Improving a minibinder against a Eubacterium sensory transduction regulator

The target is a sensory transduction regulator from Eubacterium, possibly a single domain of it.

Target sequence: MSILAEALSLQLDKKEIKHSVHGDDKEGVIMMQQLPETKITTTVLFLTEDKTNSVSVRFYNFYKVEEQDKTGNLFFLLNKMNQRYRWGKIVLDGDDIMISMDAIVTPFNIADICVQLTIYGAQIADETYTALEKLKYRL

Starting binder sequence: GKLTVAFKNKKGKHKVIQLDKKTTKKQLKKIMKEKGMTKKNQKKLLKEFEKFKKSKKEQNVSIFI

Predicted complex (target, then binder):
Amino acid sequence: MSILAEALSLQLDKKEIKHSVHGDDKEGVIMMQQLPETKITTTVLFLTEDKTNSVSVRFYNFYKVEEQDKTGNLFFLLNKMNQRYRWGKIVLDGDDIMISMDAIVTPFNIADICVQLTIYGAQIADETYTALEKLKYRL
Amino acid sequence: GKLTVAFKNKKGKHKVIQLDKKTTKKQLKKIMKEKGMTKKNQKKLLKEFEKFKKSKKEQNVSIFI
């Protein structure tokens, strides 16, 4: 098991946050998170890498783009939104919108950093969902 | 309930999909092909999906295969 993933999982257990540890090297921590504004339940994946003292926090499964909506207006909106956020980036990966944030961490600070990034990522996900819905329906 | 699956595809990229008990085997195979899932992970997911479908519990399950 990744040292970073073990440290994160132990602290999530202490906080009574439901999660599971997976991956070939037990480097993936997965949990579910309800977004505070849209109330969408999203998947949060924490990918640890001990060799680089790093974690990637990724939000999945909150927005799917239909093929007809993959337009210049969509890419322009995503570029403008990516200019707003210092800590994260919004990626169209195939049909799925994903949010990714990376940090350099230690076993002592990974839980606090991941909690902060989860809060920030949830805010980005809410705002992204709302903006994409407005674009789709011309609000 | 939902079955959420995280995996590394053939290109080494991490992907996440969601399935439910209404997902057919045909739909699942289409998703695995579209997402570039390795044959090793396809076998693992088929086993986990059958376990999920047989469960009488209404719960969300998350796995990283």
């Amino acid at each position: 098991m990744s040292i970073l993933a073990e440290a994160l999982s132990l602290q999530l257990d202490k906080k009574e946050i439901k999660h599971s540890v997976h991956g070939d090297d037990k480097e993936g921590v997965i949990m579910m998170q309800q977004l505070p504004e849209t109330k969408i339940t999203t998947t949060v994946l924490f990918l640890t890498e001990d060799k680089t003292n790093s974690v990637s926090v990724r939000f999945y499964n909150f927005y799917k783009v239909e093929e007809q909506d993959k337009t210049g207006n969509l890419f322009f909106l995503l570029n403008k939104m990516n200019q707003r956020y210092r800590w994260g980036k919004i990626v169209l990966d195939g049909d799925d919108i994903m949010i990714s944030m990376d940090a350099i961490v230690t076993p002592f600070n990974i839980a606090d950093i991941c909690v902060q990034l989860t809060i920030y990522g949830a805010q980005i996900a809410d705002e992204t969902y709302t903006a994409l819905e407005k674009l789709k329906y011309r609000l | 309930g939902k079955l959420t699956v995280a995996f590394k595809n053939k290109k080494g990229k991490h992907k996440v999909i969601q399935l439910d008990k209404k997902t057919t085997k045909k739909q699942l195979k289409k998703i695995m092909k579209e997402k570039g899932m390795t044959k090793k992970n396809q076998k693992k997911l088929l086993k986990e999906f059958e376990k999920f479908k047989k469960s009488k519990k209404e719960q969300n399950v998350s796995i990283f295969i």

All structures and binding outcomes here are computational predictions, and none comes from an assay.

The first variant combines H14D, V16M and S62V. In the binder's second strand, His14 rests on target Leu47 and Val16 on target Tyr60, while Ser62, in the third strand, touches target Ile30 and forms a backbone hydrogen bond with target Ser20. Predicted affinity falls, and no reliable pose emerges. A charged aspartate beside leucine may be costly, but any of the mutations could be responsible. The starting design remains the current lead.

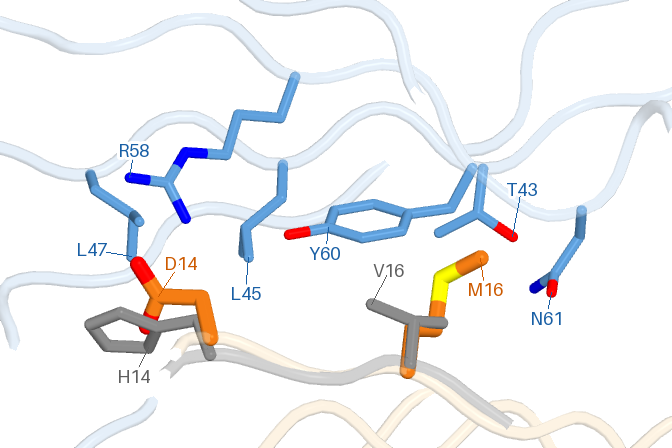
V16M and H14D laid onto the earlier design's pose near target Leu47 and Tyr60, with old side chains gray, new ones orange and target residues blue. Throughout, dashed lines are the polar contacts of just the one model drawn; only those that persist from model to model count as bonds in the text.

Next come Q18R and F64W. Gln18, in the second strand, only grazes target Met32, Thr43 and Asn61. Phe64, in the third, lies against target His22, Gly23, Gly28, Leu45 and Leu47, with a backbone hydrogen bond to Gly23. Predicted affinity holds steady, so neither is kept. Arg18 hydrogen bonds to target Thr41 and Thr43, while Trp64 reaches Val29 but gives up Gly23 and Leu45. Gains and losses may cancel.

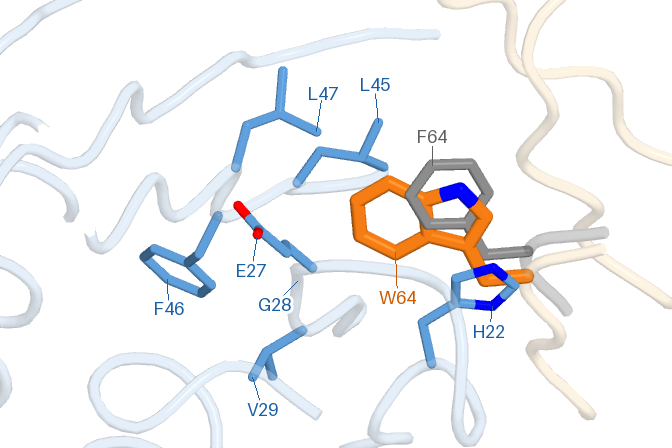
F64W beside target His22, Gly28, Val29 and Leu47.

V16R and F64L replace the binder's valine on target Tyr60 and its ring on the Leu45 and Leu47 patch. This variant is predicted to bind worse, and its placement is uncertain. Arginine may be too long and polar for its site, and leucine may cover less surface than phenylalanine.

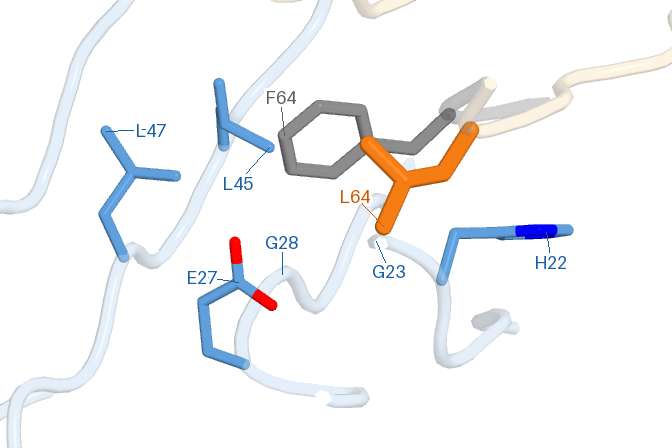
F64L laid onto the earlier design's pose near target His22, Leu45 and Leu47.

I17H changes a second-strand residue with no lasting target contact, and S62R replaces the serine against target Ile30. The pair is expected to hurt, leaving no dependable pose. A long, charged side chain could be hard to fit against isoleucine, though losing Ile17 might also unsettle the binder's fold.

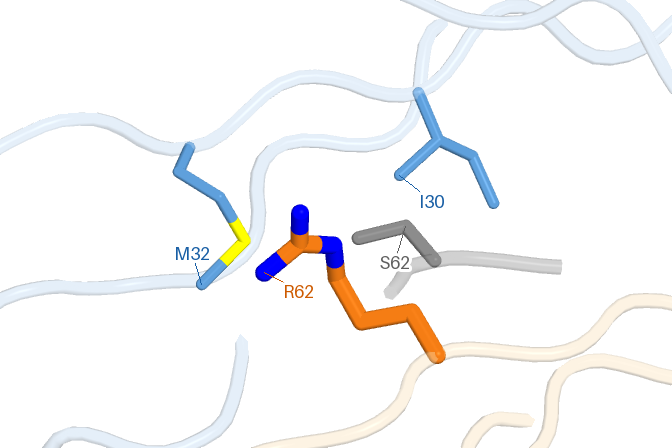
S62R near target Ile30 and Met32.

Another variant carries K15D, Q18H and F64M. Binder Lys15 forms a salt bridge with target Asp93, Gln18 sits lightly by target Thr43, and Phe64 covers the leucine patch. Predicted affinity decreases, with no convincing complex. Reversing the charge next to Asp93 plausibly turns attraction into repulsion.

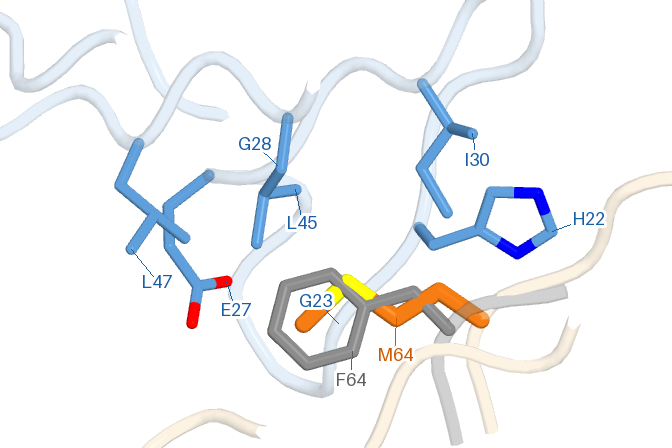
F64M among target His22, Gly28, Leu45 and Leu47.

A6Y, K35E and F64Y alter the first-strand alanine on target Leu45, a first-helix lysine paired with target Asp96, and the ring beside target Leu47. The result is predicted to bind worse and lacks a settled pose. Crowding at position 6, repulsion from Asp96 and a hydroxyl in a nonpolar site are all possible causes.

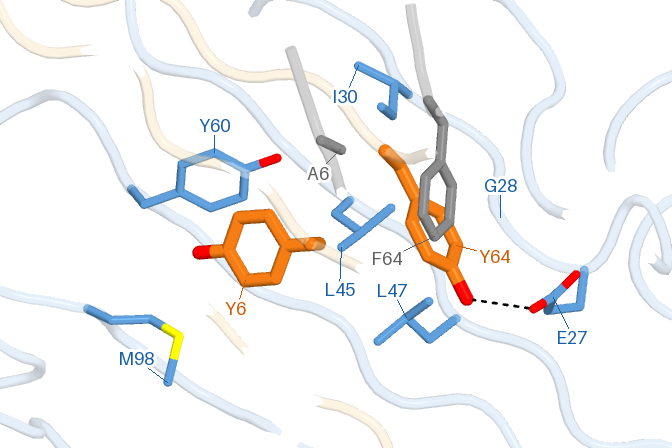
F64Y and A6Y near target Ile30, Leu45 and Leu47.

K15H, Q18H and I63L follow. Lys15 supplies the bridge to target Asp93, Gln18 skims target Asn61, and third-strand Ile63 just brushes target His22 and Ile30. Predicted affinity falls, and the binder cannot be placed reliably. Histidine is shorter than lysine and mostly uncharged, so it is probably a poor partner for Asp93.

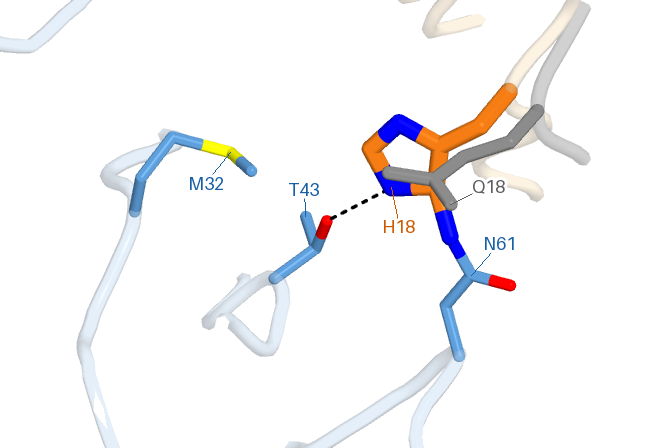
Q18H near target Met32, Thr43 and Asn61.

K44D reverses the charge of a second-helix lysine that pairs with target Asp24, while F64Y adds a hydroxyl to the ring on the leucine patch. Together they are expected to hurt, and no firm pose is found. Facing aspartates would repel, although the tyrosine may share the blame.

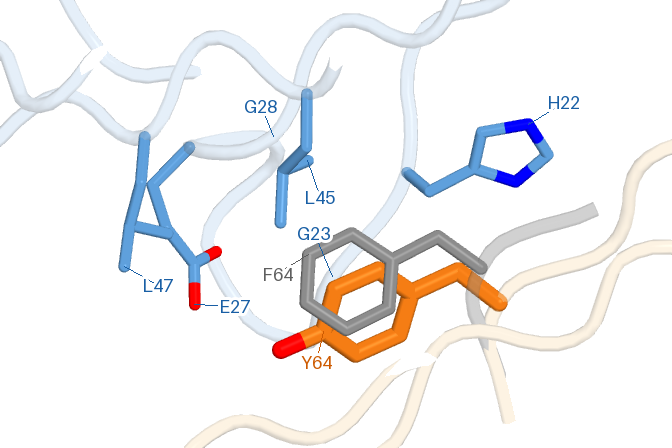
F64Y beside target His22, Gly28, Leu45 and Leu47.

In the third strand, S62G removes the side chain touching target Ile30, and F64M replaces the ring near target Leu45. Predicted affinity is essentially unchanged, and the starting design stays the current lead. Gly62 keeps the backbone bond to target Ser20, and Met64 meets target Gly28, Val29 and Leu45. Methionine is tolerated here, which suggests that its earlier companions, K15D and Q18H, were the greater problem.

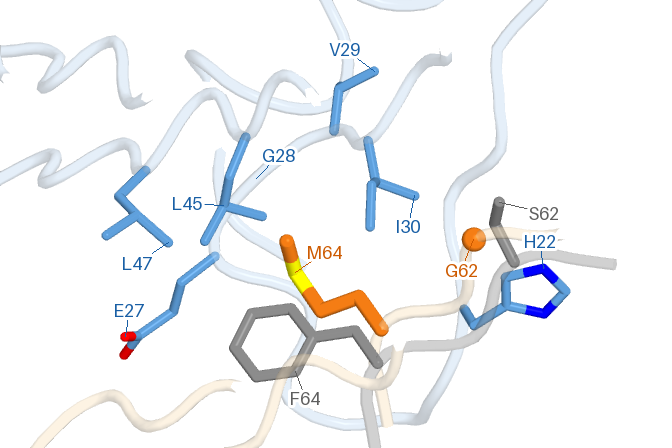
F64M and S62G near target Val29, Ile30 and Leu45.

A6Y, V16M and Q18H place bulkier side chains where the binder meets target Leu45, meets Tyr60 and grazes Thr43, respectively. Predicted affinity decreases, with no trustworthy pose. The added bulk may hold the binder's strands away from the target's.

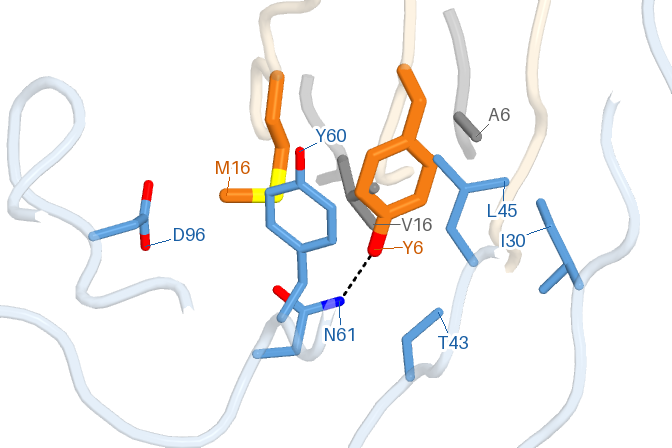
A6Y and V16M near target Ile30, Leu45 and Tyr60.

Q18E and K35E introduce acids at the glutamine near target Thr43 and the lysine bridging to target Asp96. This variant is predicted to bind worse, again without a clear placement. Both mutations add negative charge near an acidic part of the target, which may repel them.

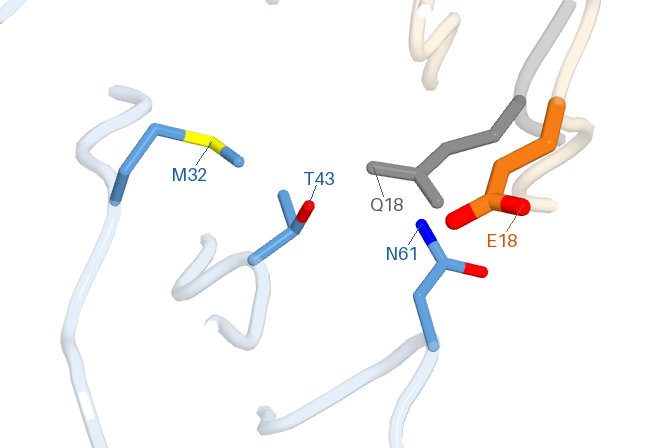
Q18E near target Met32, Thr43 and Asn61.

T4N changes the first-strand threonine resting on target Thr43, and V16A trims the valine on target Tyr60. Predicted affinity rises sharply, and this variant becomes the current lead. Asn4 hydrogen bonds to target Thr43 and the backbone of Met31, and lies against Met32. Ala16 touches both Thr43 and Tyr60. Binder Ala6, His14 and Gln18 pick up target Ile30, Leu45 and the Thr41 backbone, respectively, while Phe64 leaves Gly23. A smaller residue at 16 may let the strands settle closer, but the two mutations' contributions cannot be separated.

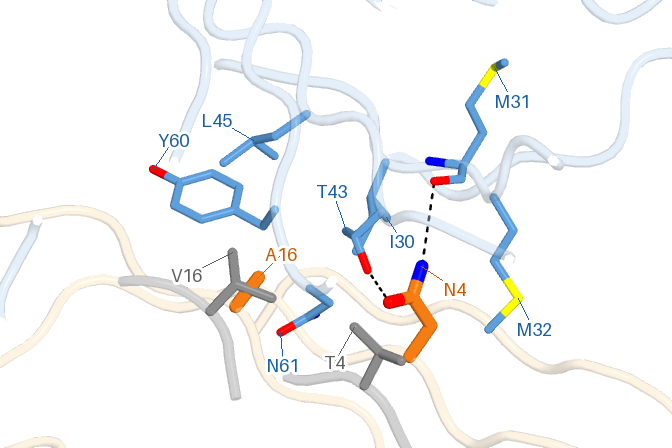
T4N and V16A near target Met31, Met32, Thr43 and Tyr60.

K2L, H14Y and K25L are made on this new lead. First-strand Lys2 lies on target Met32, and first-helix Lys25 has no stable target contact. His14 now hydrogen bonds to target Glu27, covers Leu45 and Leu47, and makes a backbone bond to Tyr60. Predicted affinity increases, and all three are carried forward. Leu2 adds target Thr41, Tyr14 preserves the histidine's contacts, and Leu25 stays off the interface, while Ala6 loses target Ile30. Better nonpolar packing at 2 or 14 could explain the gain.

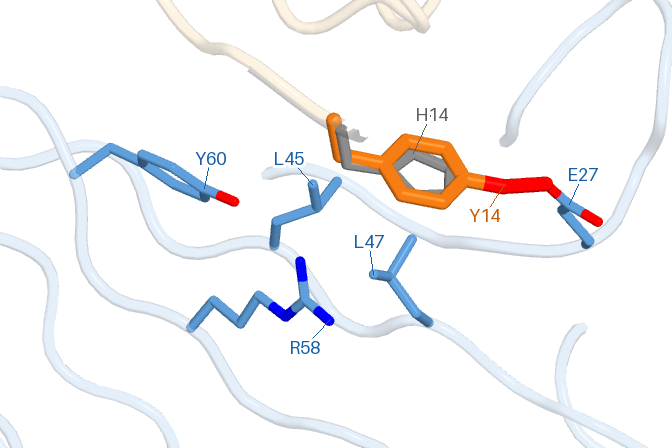
H14Y beside target Glu27, Leu45, Leu47 and Tyr60.

K13R changes a second-strand lysine that makes no steady contact, and Y14F removes the hydroxyl near target Glu27. Predicted affinity stays about level, so the current lead stands. Arg13 gains a salt bridge with target Asp93, while Phe14 keeps the leucine packing but loses the Glu27 hydrogen bond. One polar contact may simply replace another.

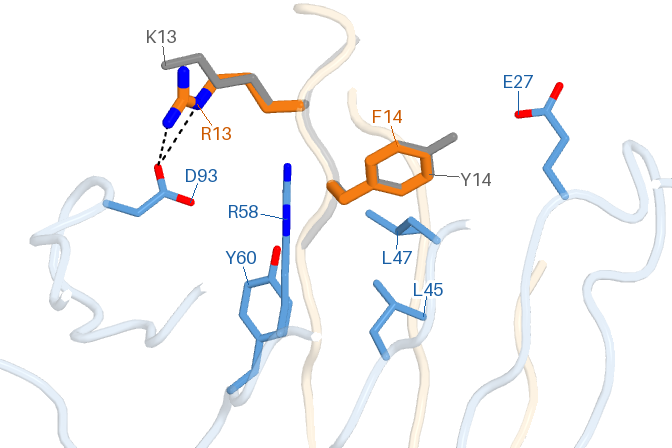
Y14F and K13R near target Glu27, Leu47 and Asp93.

K35A removes the lysine paired with target Asp96, and V61Y enlarges a third-strand residue that skims target Met32. The combination is expected to hurt and is dropped. Ala35 no longer reaches the target, and Tyr61 still only skims Met32. The lost salt bridge is the likelier cause, consistent with both K35E variants.

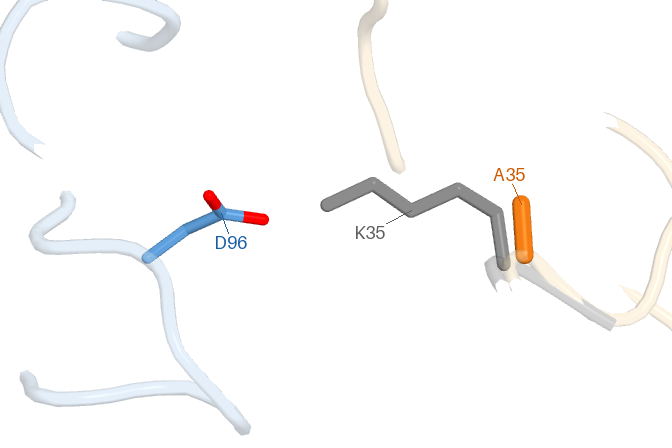
K35A near target Asp96.

N4R and K8R both sit in the first strand, where Asn4 bonds to target Met31 and Thr43, and Lys8 brushes target Glu27. Predicted affinity falls steeply, and no credible pose remains. Since K8R is a conservative swap at the edge, the likelier trouble is an arginine too large for the space at position 4.

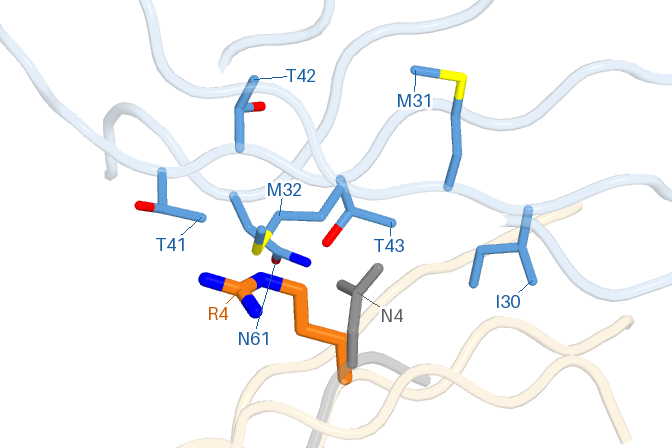
N4R among target Met31, Met32 and Thr43.

K8A shortens that same lysine by target Glu27, and F64Y alters the ring that now spans target His22, Gly28, Val29, Ile30, Leu45 and Leu47. The variant is predicted to bind worse. Ala8 is out of contact, Tyr64 loses Val29, and binder Tyr14 loses its bond to Glu27. Every variant carrying F64Y has fared worse, hinting that the hydroxyl suits this patch poorly, though it is never tested alone.

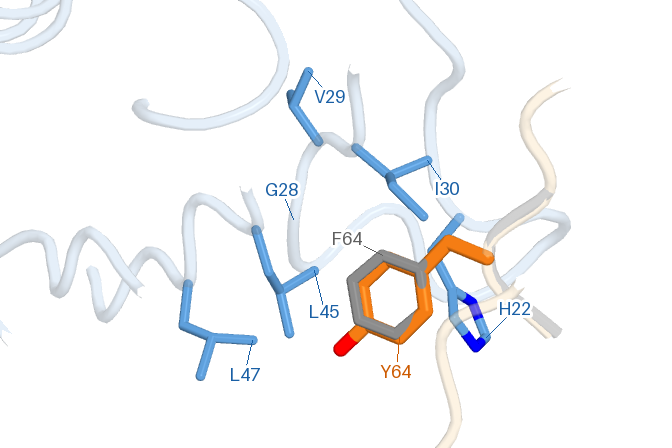
F64Y beside target His22, Val29, Ile30 and Leu47.

N4A removes the amide that bonds to target Met31 and Thr43, and Q59E changes a loop glutamine that grazes target Lys18. Predicted affinity rises, making this the current lead. Glu59 forms a salt bridge with Lys18, Ala4 rests on target Met32, and Ala16 gains a backbone bond to target Asn61, although Leu2 leaves Met32. The new charge pair or a closer fit may be responsible. Either way, the Asn4 hydrogen bonds appear dispensable.

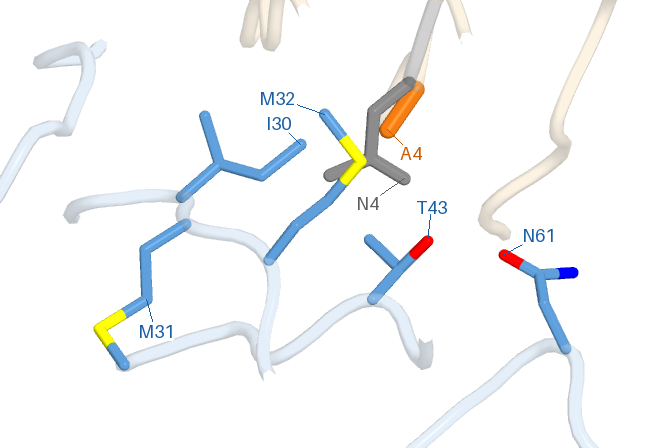
N4A near target Met31, Met32 and Thr43.

K26S, in the first helix, and K56P, in a loop, replace binder lysines with no lasting target contact. Predicted affinity hardly moves, and neither is kept. The new residues also stay clear of the target, which probably explains the indifference.

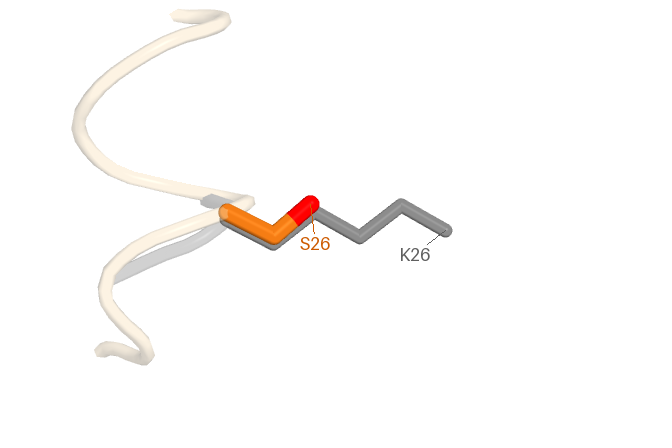
K26S, with no target residue close enough to be drawn.

The best design overall carries K2L, T4A, H14Y, V16A, K25L and Q59E. It is predicted to bind far better than the starting design, with a confidently modelled interface.

Final binder sequence: GLLAVAFKNKKGKYKAIQLDKKTTLKQLKKIMKEKGMTKKNQKKLLKEFEKFKKSKKEENVSIFI

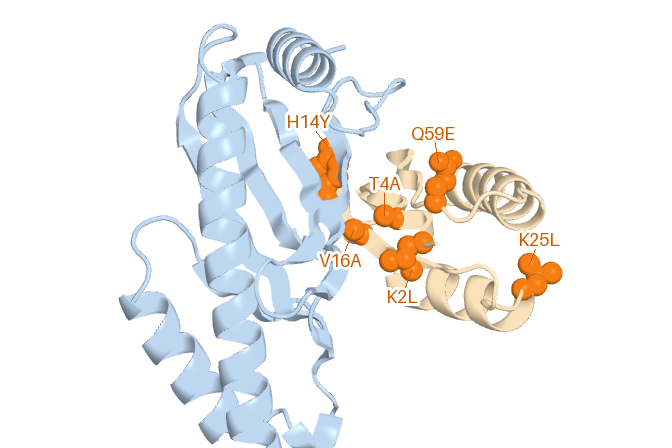
The final complex, with the target pale blue, the binder pale orange and the side chains that differ from the start as orange spheres.

The predictions favor small side chains where the binder's strands lie against the target's: alanine at binder positions 4, 6 and 16, facing target Met32, Leu45, and Thr43 with Tyr60. Around these they favor Leu2 on target Thr41, Gln18 hydrogen bonding to Thr41 and Thr43, and a small residue at 62 by Ile30. Aromatic rings suit the flanks of target Leu47, with binder Tyr14 also reaching Glu27 and Phe64 spreading over His22, Gly28, Val29 and Ile30.

Matching charges complete the predicted interface. Binder Lys15 faces target Asp93, Lys35 faces Asp96, Lys40 and Lys44 face Asp24, and Glu59 faces Lys18. Since every mutation was tested in combination, the cautions are inferences: avoid bulk at 4, 6, 16 and 62, histidine or glutamate at 18, tyrosine at 64, and removing or reversing the positive charges that meet the target's aspartates.